The target was the sulfur carrier protein ThiS from Vibrio.

Target sequence: MSTLKITFNGEPISISDEMTLVDLLENKKIELVGIAIAVNQEVQTKTMWSDTRLKAGDDVVVFRAIAGG

Starting nanobody, numbered sequentially along the chain: DVQLQESGGGSVQAGGSLTLSCTASGLDARKYAMGWYRQAPGKERELIATIVNKRLAMYKDSVQGRFIITRDNTGDNTKSTVTLQMNRLKPEDTAVYYCNTERLGTFTDTWGQGTRVTVSS

Here is the predicted structure of the unmutated complex.
Amino acid sequence: MSTLKITFNGEPISISDEMTLVDLLENKKIELVGIAIAVNQEVQTKTMWSDTRLKAGDDVVVFRAIAGG
Amino acid sequence: DVQLQESGGGSVQAGGSLTLSCTASGLDARKYAMGWYRQAPGKERELIATIVNKRLAMYKDSVQGRFIITRDNTGDNTKSTVTLQMNRLKPEDTAVYYCNTERLGTFTDTWGQGTRVTVSS
Repeated sequence: MSTLKITFNGEPISISDEMTLVDLLENKKIELVGIAIAVNQEVQTKTMWSDTRLKAGDDVVVFRAIAGG
Repeated sequence: DVQLQESGGGSVQAGGSLTLSCTASGLDARKYAMGWYRQAPGKERELIATIVNKRLAMYKDSVQGRFIITRDNTGDNTKSTVTLQMNRLKPEDTAVYYCNTERLGTFTDTWGQGTRVTVSS
């Protein structure tokens, strides 16, 4: 199993190179409703969460979505 | 423990500008989003601007293009100051504005005391 080093919510972590954003959030036990995800300063649409493949050095942040958009 | 110190606010006529400032301390700034909520009379508190790091800012549609949030971390990430530049203010922007920190991942909030902003027509 290959691993990647990324930053997740400001913390360096190692993850499997096969993890999607959905996998990562499920591993961290984060509910998917009402949140936004950015990778390297780019907000990811919900349709991308299961399709996004992370790379070493990626900066992933999960934060509260703003209503009314 | 996270401590917040707010400043700015006041009264202005429609079309005017105001700047709010908030400094968070007692934290690792890299692990917190910061932003502003506001609460107008008779309404629920709403998130209007958030900034996760220097380059990732998001805005509620009603303030997009008029408000600018910026963030500067100091003290080797032990302090974080956010600034909300509010331009082209409208009477509907009248509210108490609360600085907020959100612990990334757990969504735990710390709130400022609130800063009153009044916009007269």

All structures and binding effects here were computed rather than measured, so they may be mistaken.

Round 1 gave the binder N53→L/M58→Q, and its predicted engagement with the target was preserved. In CDR2, L53 replaced a hydrogen bond to target Q41 with packing. Q58 left target V43, kept F63, and hydrogen-bonded to the backbone of R64 and I66. Binder K60 lost its hold on target I66 and A67, so gains and losses may have cancelled. The starting sequence remained the working design.

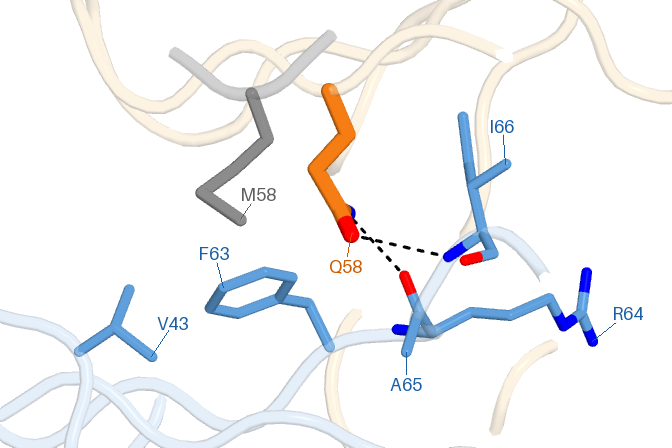
M58→Q near target V43, F63, R64 and I66, with the old side chain gray, the new one orange and target residues blue. Here and below, any dashes link polar atoms that lie close in one sampled model; the discussion ignores those that don't recur across predictions.

When L104→I was introduced into CDR3, predicted binding weakened. Leucine had rested against target N9, while the variant could not be placed reliably. Branching closer to the backbone may have fitted poorly, and leucine stayed.

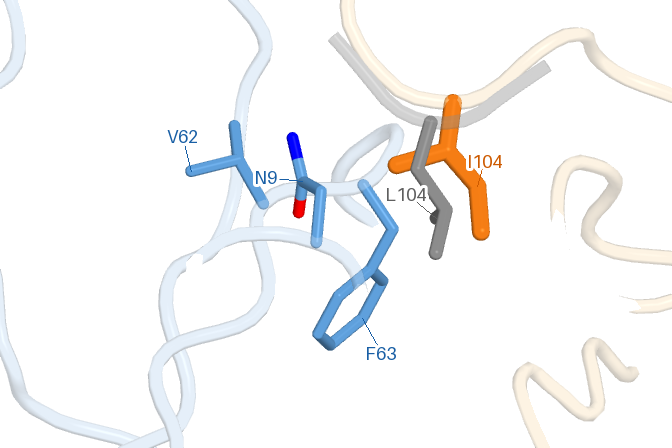
L104→I beside target N9, V62 and F63.

In the F107→L variant, modelled recognition about equalled that of the working design. The smaller CDR3 residue lost target I30 and I35 but kept F63 and R64, including its backbone hydrogen bond to R64. A new backbone bond between binder G105 and target V62 perhaps compensated. The mutation was not kept.

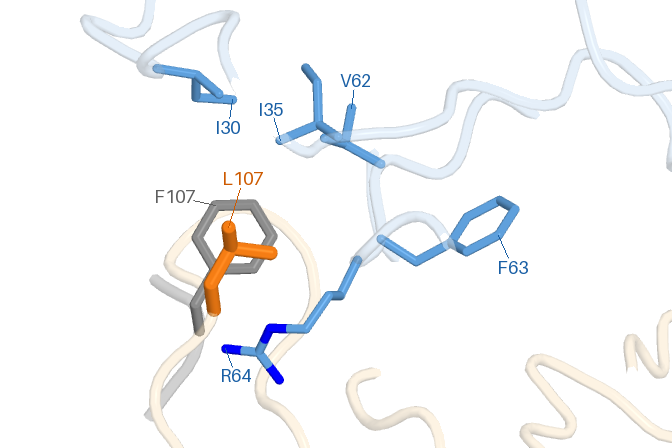
F107→L among target I30, I35, F63 and R64.

With L104→Y/G105→S, binding was predicted to be compromised. These CDR3 positions had sat by target N9, with the glycine also grazing I30 and V62. No dependable pose emerged, so crowding was only a guess, and both mutations were dropped.

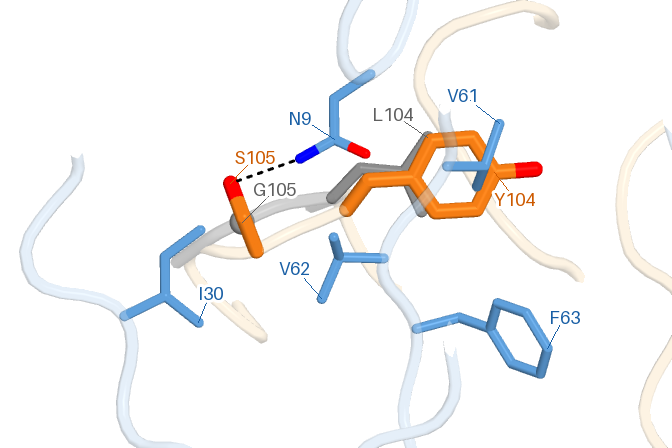
L104→Y/G105→S near target N9, I30 and V62.

Relative to the working design, G105→R/F107→K weakened the computed association and was discarded. It put two positive charges into CDR3 where F107 had met target I30, I35, F63 and R64. A greasy patch beside an arginine might disfavor them, but there was no trustworthy structure to check.

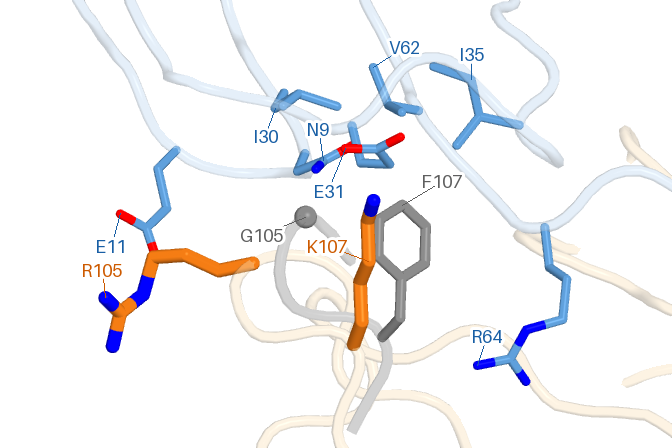
G105→R/F107→K near target I30, I35, V62 and R64.

For L56→H in CDR2, the predicted verdict was impairment. Leucine had leaned on target F63, and the more polar histidine may have suited that ring less well, although its placement was uncertain. L56 was retained.

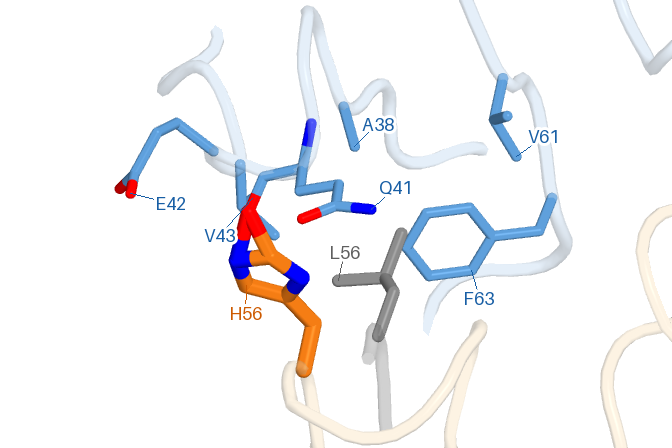
L56→H near target Q41, V43 and F63.

When the binder took on F107→D, its expected engagement was roughly preserved. Aspartate only brushed target R64, giving up the ring's hydrophobic contacts and the backbone hydrogen bond. That suggested this CDR3 phenylalanine contributed less than its contacts implied. The working design did not change.

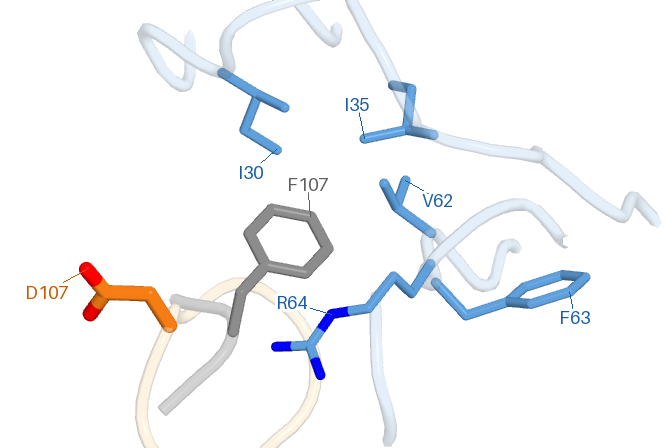
F107→D among target I30, I35, F63 and R64.

Introducing T50→W into CDR2 reduced predicted binding. Threonine had nestled against target I66, and tryptophan was plausibly too large for the space, though the variant gave no reliable pose. T50 stayed.

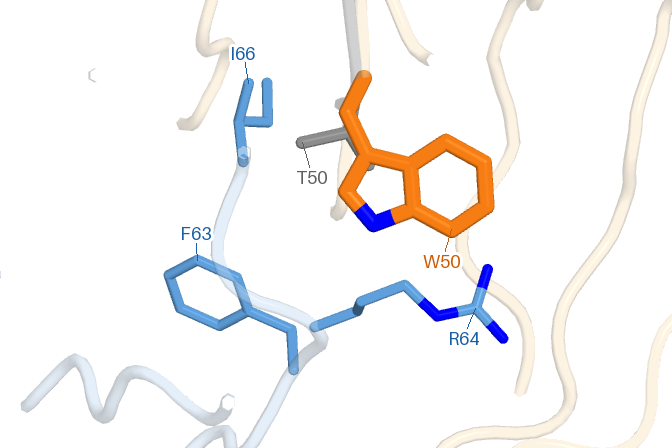
T50→W beside target F63, R64 and I66.

In round 9, the K31→R/N53→L variant was predicted to recognize the target about as well as the working design. In CDR1, K31 had skimmed target N9 and G10, whereas arginine formed a salt bridge with E11. Binder L53 exchanged the hydrogen bond to target Q41 for packing against Q41 and V61. Exposed salt bridges often yield little, which might explain the tie. Neither mutation was adopted.

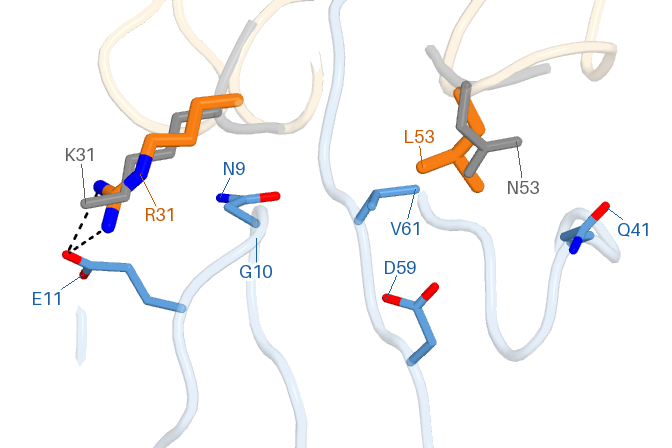
K31→R/N53→L near target N9, E11, Q41 and V61.

With L56→I/Y59→F in CDR2, modelled binding was essentially untouched. I56 kept target F63 and added A38 and Q41, while binder position 59 stayed at the fringe of target I66 with or without its hydroxyl. The wider contact brought no evident benefit, and the pair was set aside.

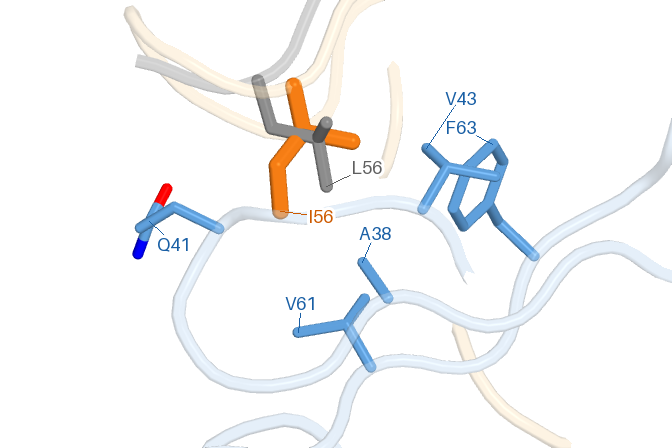
L56→I beside target A38, Q41 and F63.

Relative to the working design, V52→P strengthened the predicted association and was carried forward. Valine had touched target V61 and F63. Proline kept only F63, but binder R55 now reached target Q41, and binder L104 reached target F63. Proline restricts the backbone, so it may have held CDR2 in a shape that seated the binder better.

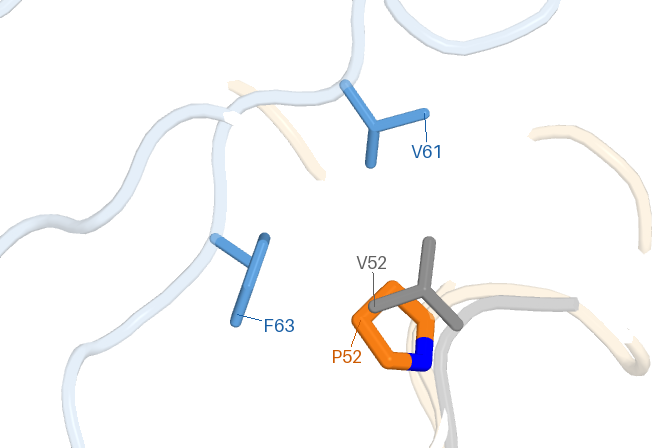
V52→P beside target V61 and F63.

For R55→T/G105→Y, the computed verdict was impairment, and neither was kept. In CDR2, T55 hydrogen-bonded to target Q41 where arginine had packed, and in CDR3, Y105 lay against target F8 and I30 where glycine had made little contact. However, binder E102 lost its hydrogen bond to the backbone of target R64, which possibly outweighed those additions.

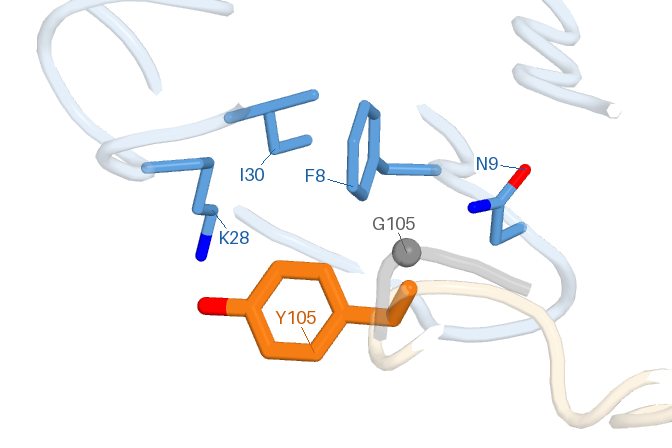
G105→Y near target F8, N9 and I30.

Once the binder took on N53→T, its predicted engagement was enhanced. In the working design, this CDR2 asparagine had by now only glancing contact with target D59 and V61. Threonine hydrogen-bonded to Q41 and packed against V61, its hydroxyl and methyl apparently suiting that mixed polar and greasy spot. T53 joined P52 in the working design.

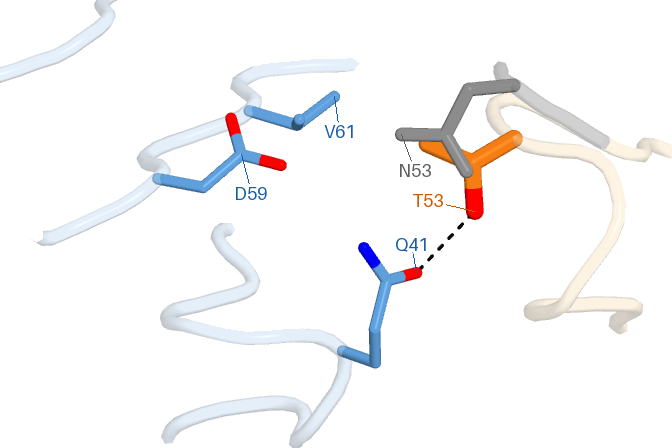
N53→T beside target Q41, D59 and V61.

When G105→P was introduced, modelled binding fell sharply. Glycine had lain loosely by target N9, I30 and V62, whereas proline sat by K28, K29 and I30. Binder L104 traded target V61 for V62, and binder F107 lost target I30. CDR3 probably needed glycine's small size or backbone freedom here, and G105 stayed.

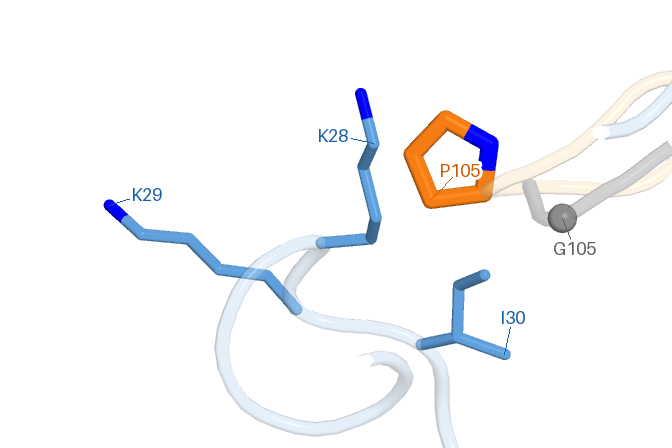
G105→P near target K28, K29 and I30, with the old binder laid onto the new pose.

In the L104→A variant, predicted recognition was far poorer than in the working design. Leucine had covered target N9 and V61, which a lone methyl presumably could not do, although the variant's pose was unresolved. The CDR3 leucine was kept.

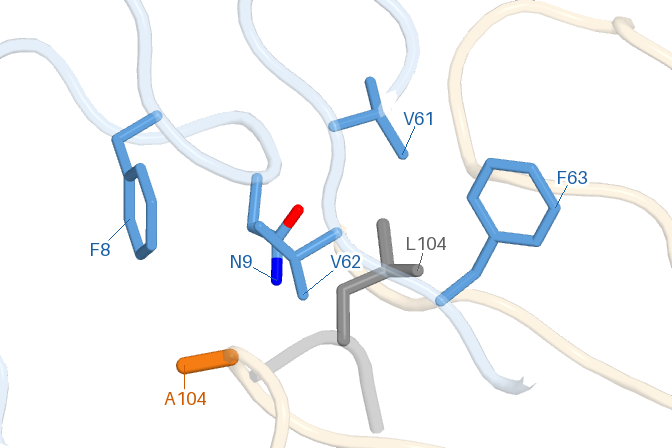
L104→A near target N9, V61 and F63.

With D109→K in CDR3, binding was expected to suffer. A salt bridge to target R64 became a close approach of like charges. Binder Y37 and E102 also lost their hydrogen bonds to R64, suggesting that repulsion disturbed the whole network around it. The mutation was rejected.

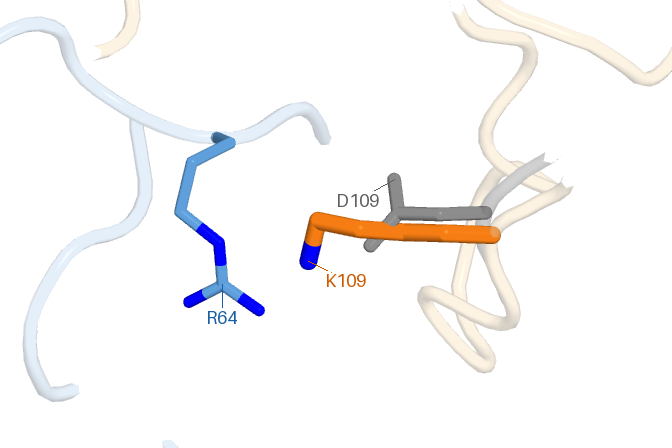
D109→K beside target R64.

Compared with the working design, E102→P/L104→F greatly weakened the predicted association and was dropped. It removed the CDR3 glutamate that had salt-bridged and hydrogen-bonded to target R64, and enlarged the residue facing target N9 and V61. The complex could not be modelled with confidence, and either mutation could have been responsible.

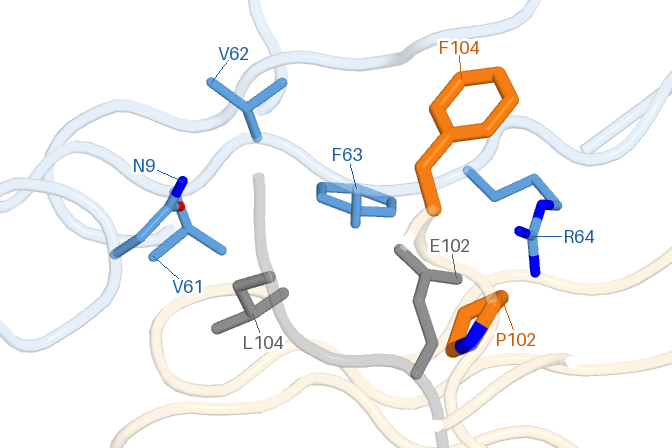
E102→P/L104→F near target N9, V61 and R64, with the variant laid onto the earlier design's pose.

For R103→N, the predicted verdict was severe impairment, so arginine stayed. It had formed a salt bridge from CDR3 to target E11, while asparagine found no lasting partner. A new backbone hydrogen bond from binder L104 to target N9 did not compensate. The lost charge pair may have mattered, though the contacts hardly explained so large a drop.

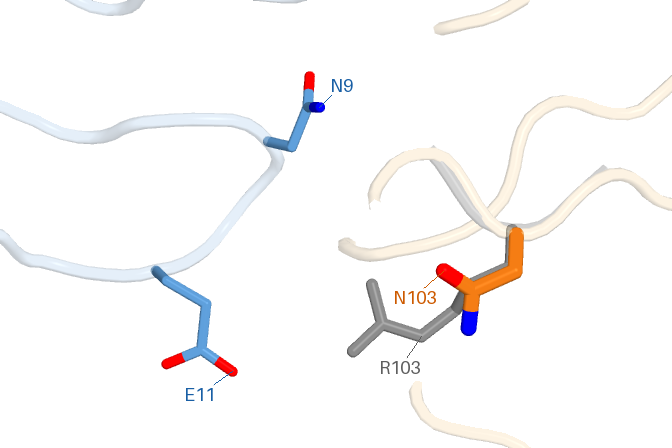
R103→N beside target N9 and E11.

Round 19 gave the binder M58→I/F107→G, and its predicted engagement was enhanced, so both were kept. In CDR2, I58 held target F63 and swapped V43 for I66. In CDR3, G107 gave up the ring's packing but retained the backbone hydrogen bond to target R64. Binder G105 gained a backbone bond with target V62, while binder K31 lost its salt bridge to target E11. Removing the ring may have let CDR3 settle against the target strand, but the same V62 bond had appeared with F107→L without benefit, and neither mutation was tested alone.

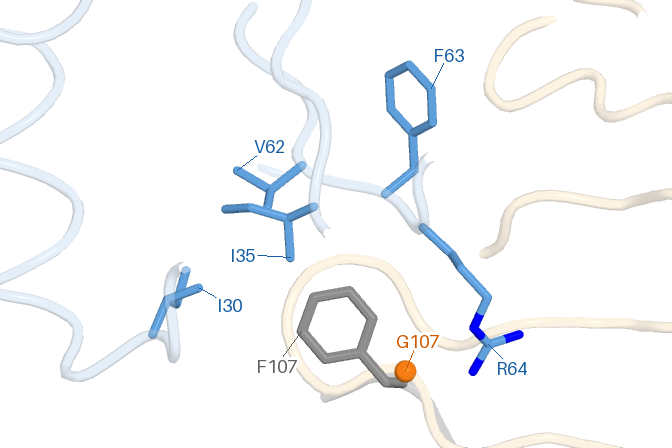
F107→G among target I30, I35, V62, F63 and R64.

The best design overall carried V52→P/N53→T/M58→I/F107→G. It was predicted to bind far better than the start, with a confidently modelled interface.

Final sequence: DVQLQESGGGSVQAGGSLTLSCTASGLDARKYAMGWYRQAPGKERELIATIPTKRLAIYKDSVQGRFIITRDNTGDNTKSTVTLQMNRLKPEDTAVYYCNTERLGTGTDTWGQGTRVTVSS

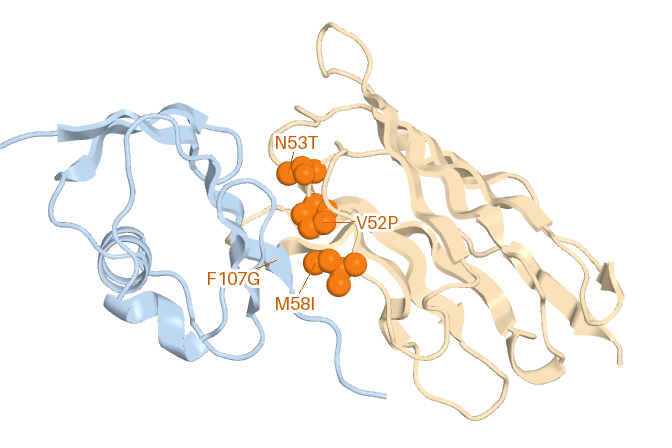
The whole final complex, with the target pale blue, the binder pale orange and side chains that differ from the start as orange spheres.

The predictions favored a binder that gripped the target strand from V61 to R64 and the loop after it. Target F63 and I66 suited compact, mostly nonpolar partners, supplied by binder P52, L56, I58, T50 and framework L47, with framework K60 reaching the backbone of target A67. Threonine did best at binder position 53, beside target V61 and Q41. Target R64 called for acidic and hydrogen-bonding partners, namely binder D109, E102 and Y37. Elsewhere in CDR3, the predictions favored leucine at 104, glycine at 105 and arginine at 103, although that arginine's salt bridge was not among the final contacts. Position 107 did not need a large side chain.

The changes to avoid, by the same predictions, were a positive charge at binder position 109, great bulk at 50, histidine at 56, and replacement of R103, L104 or G105. Extra contacts alone were a poor guide to better predicted binding.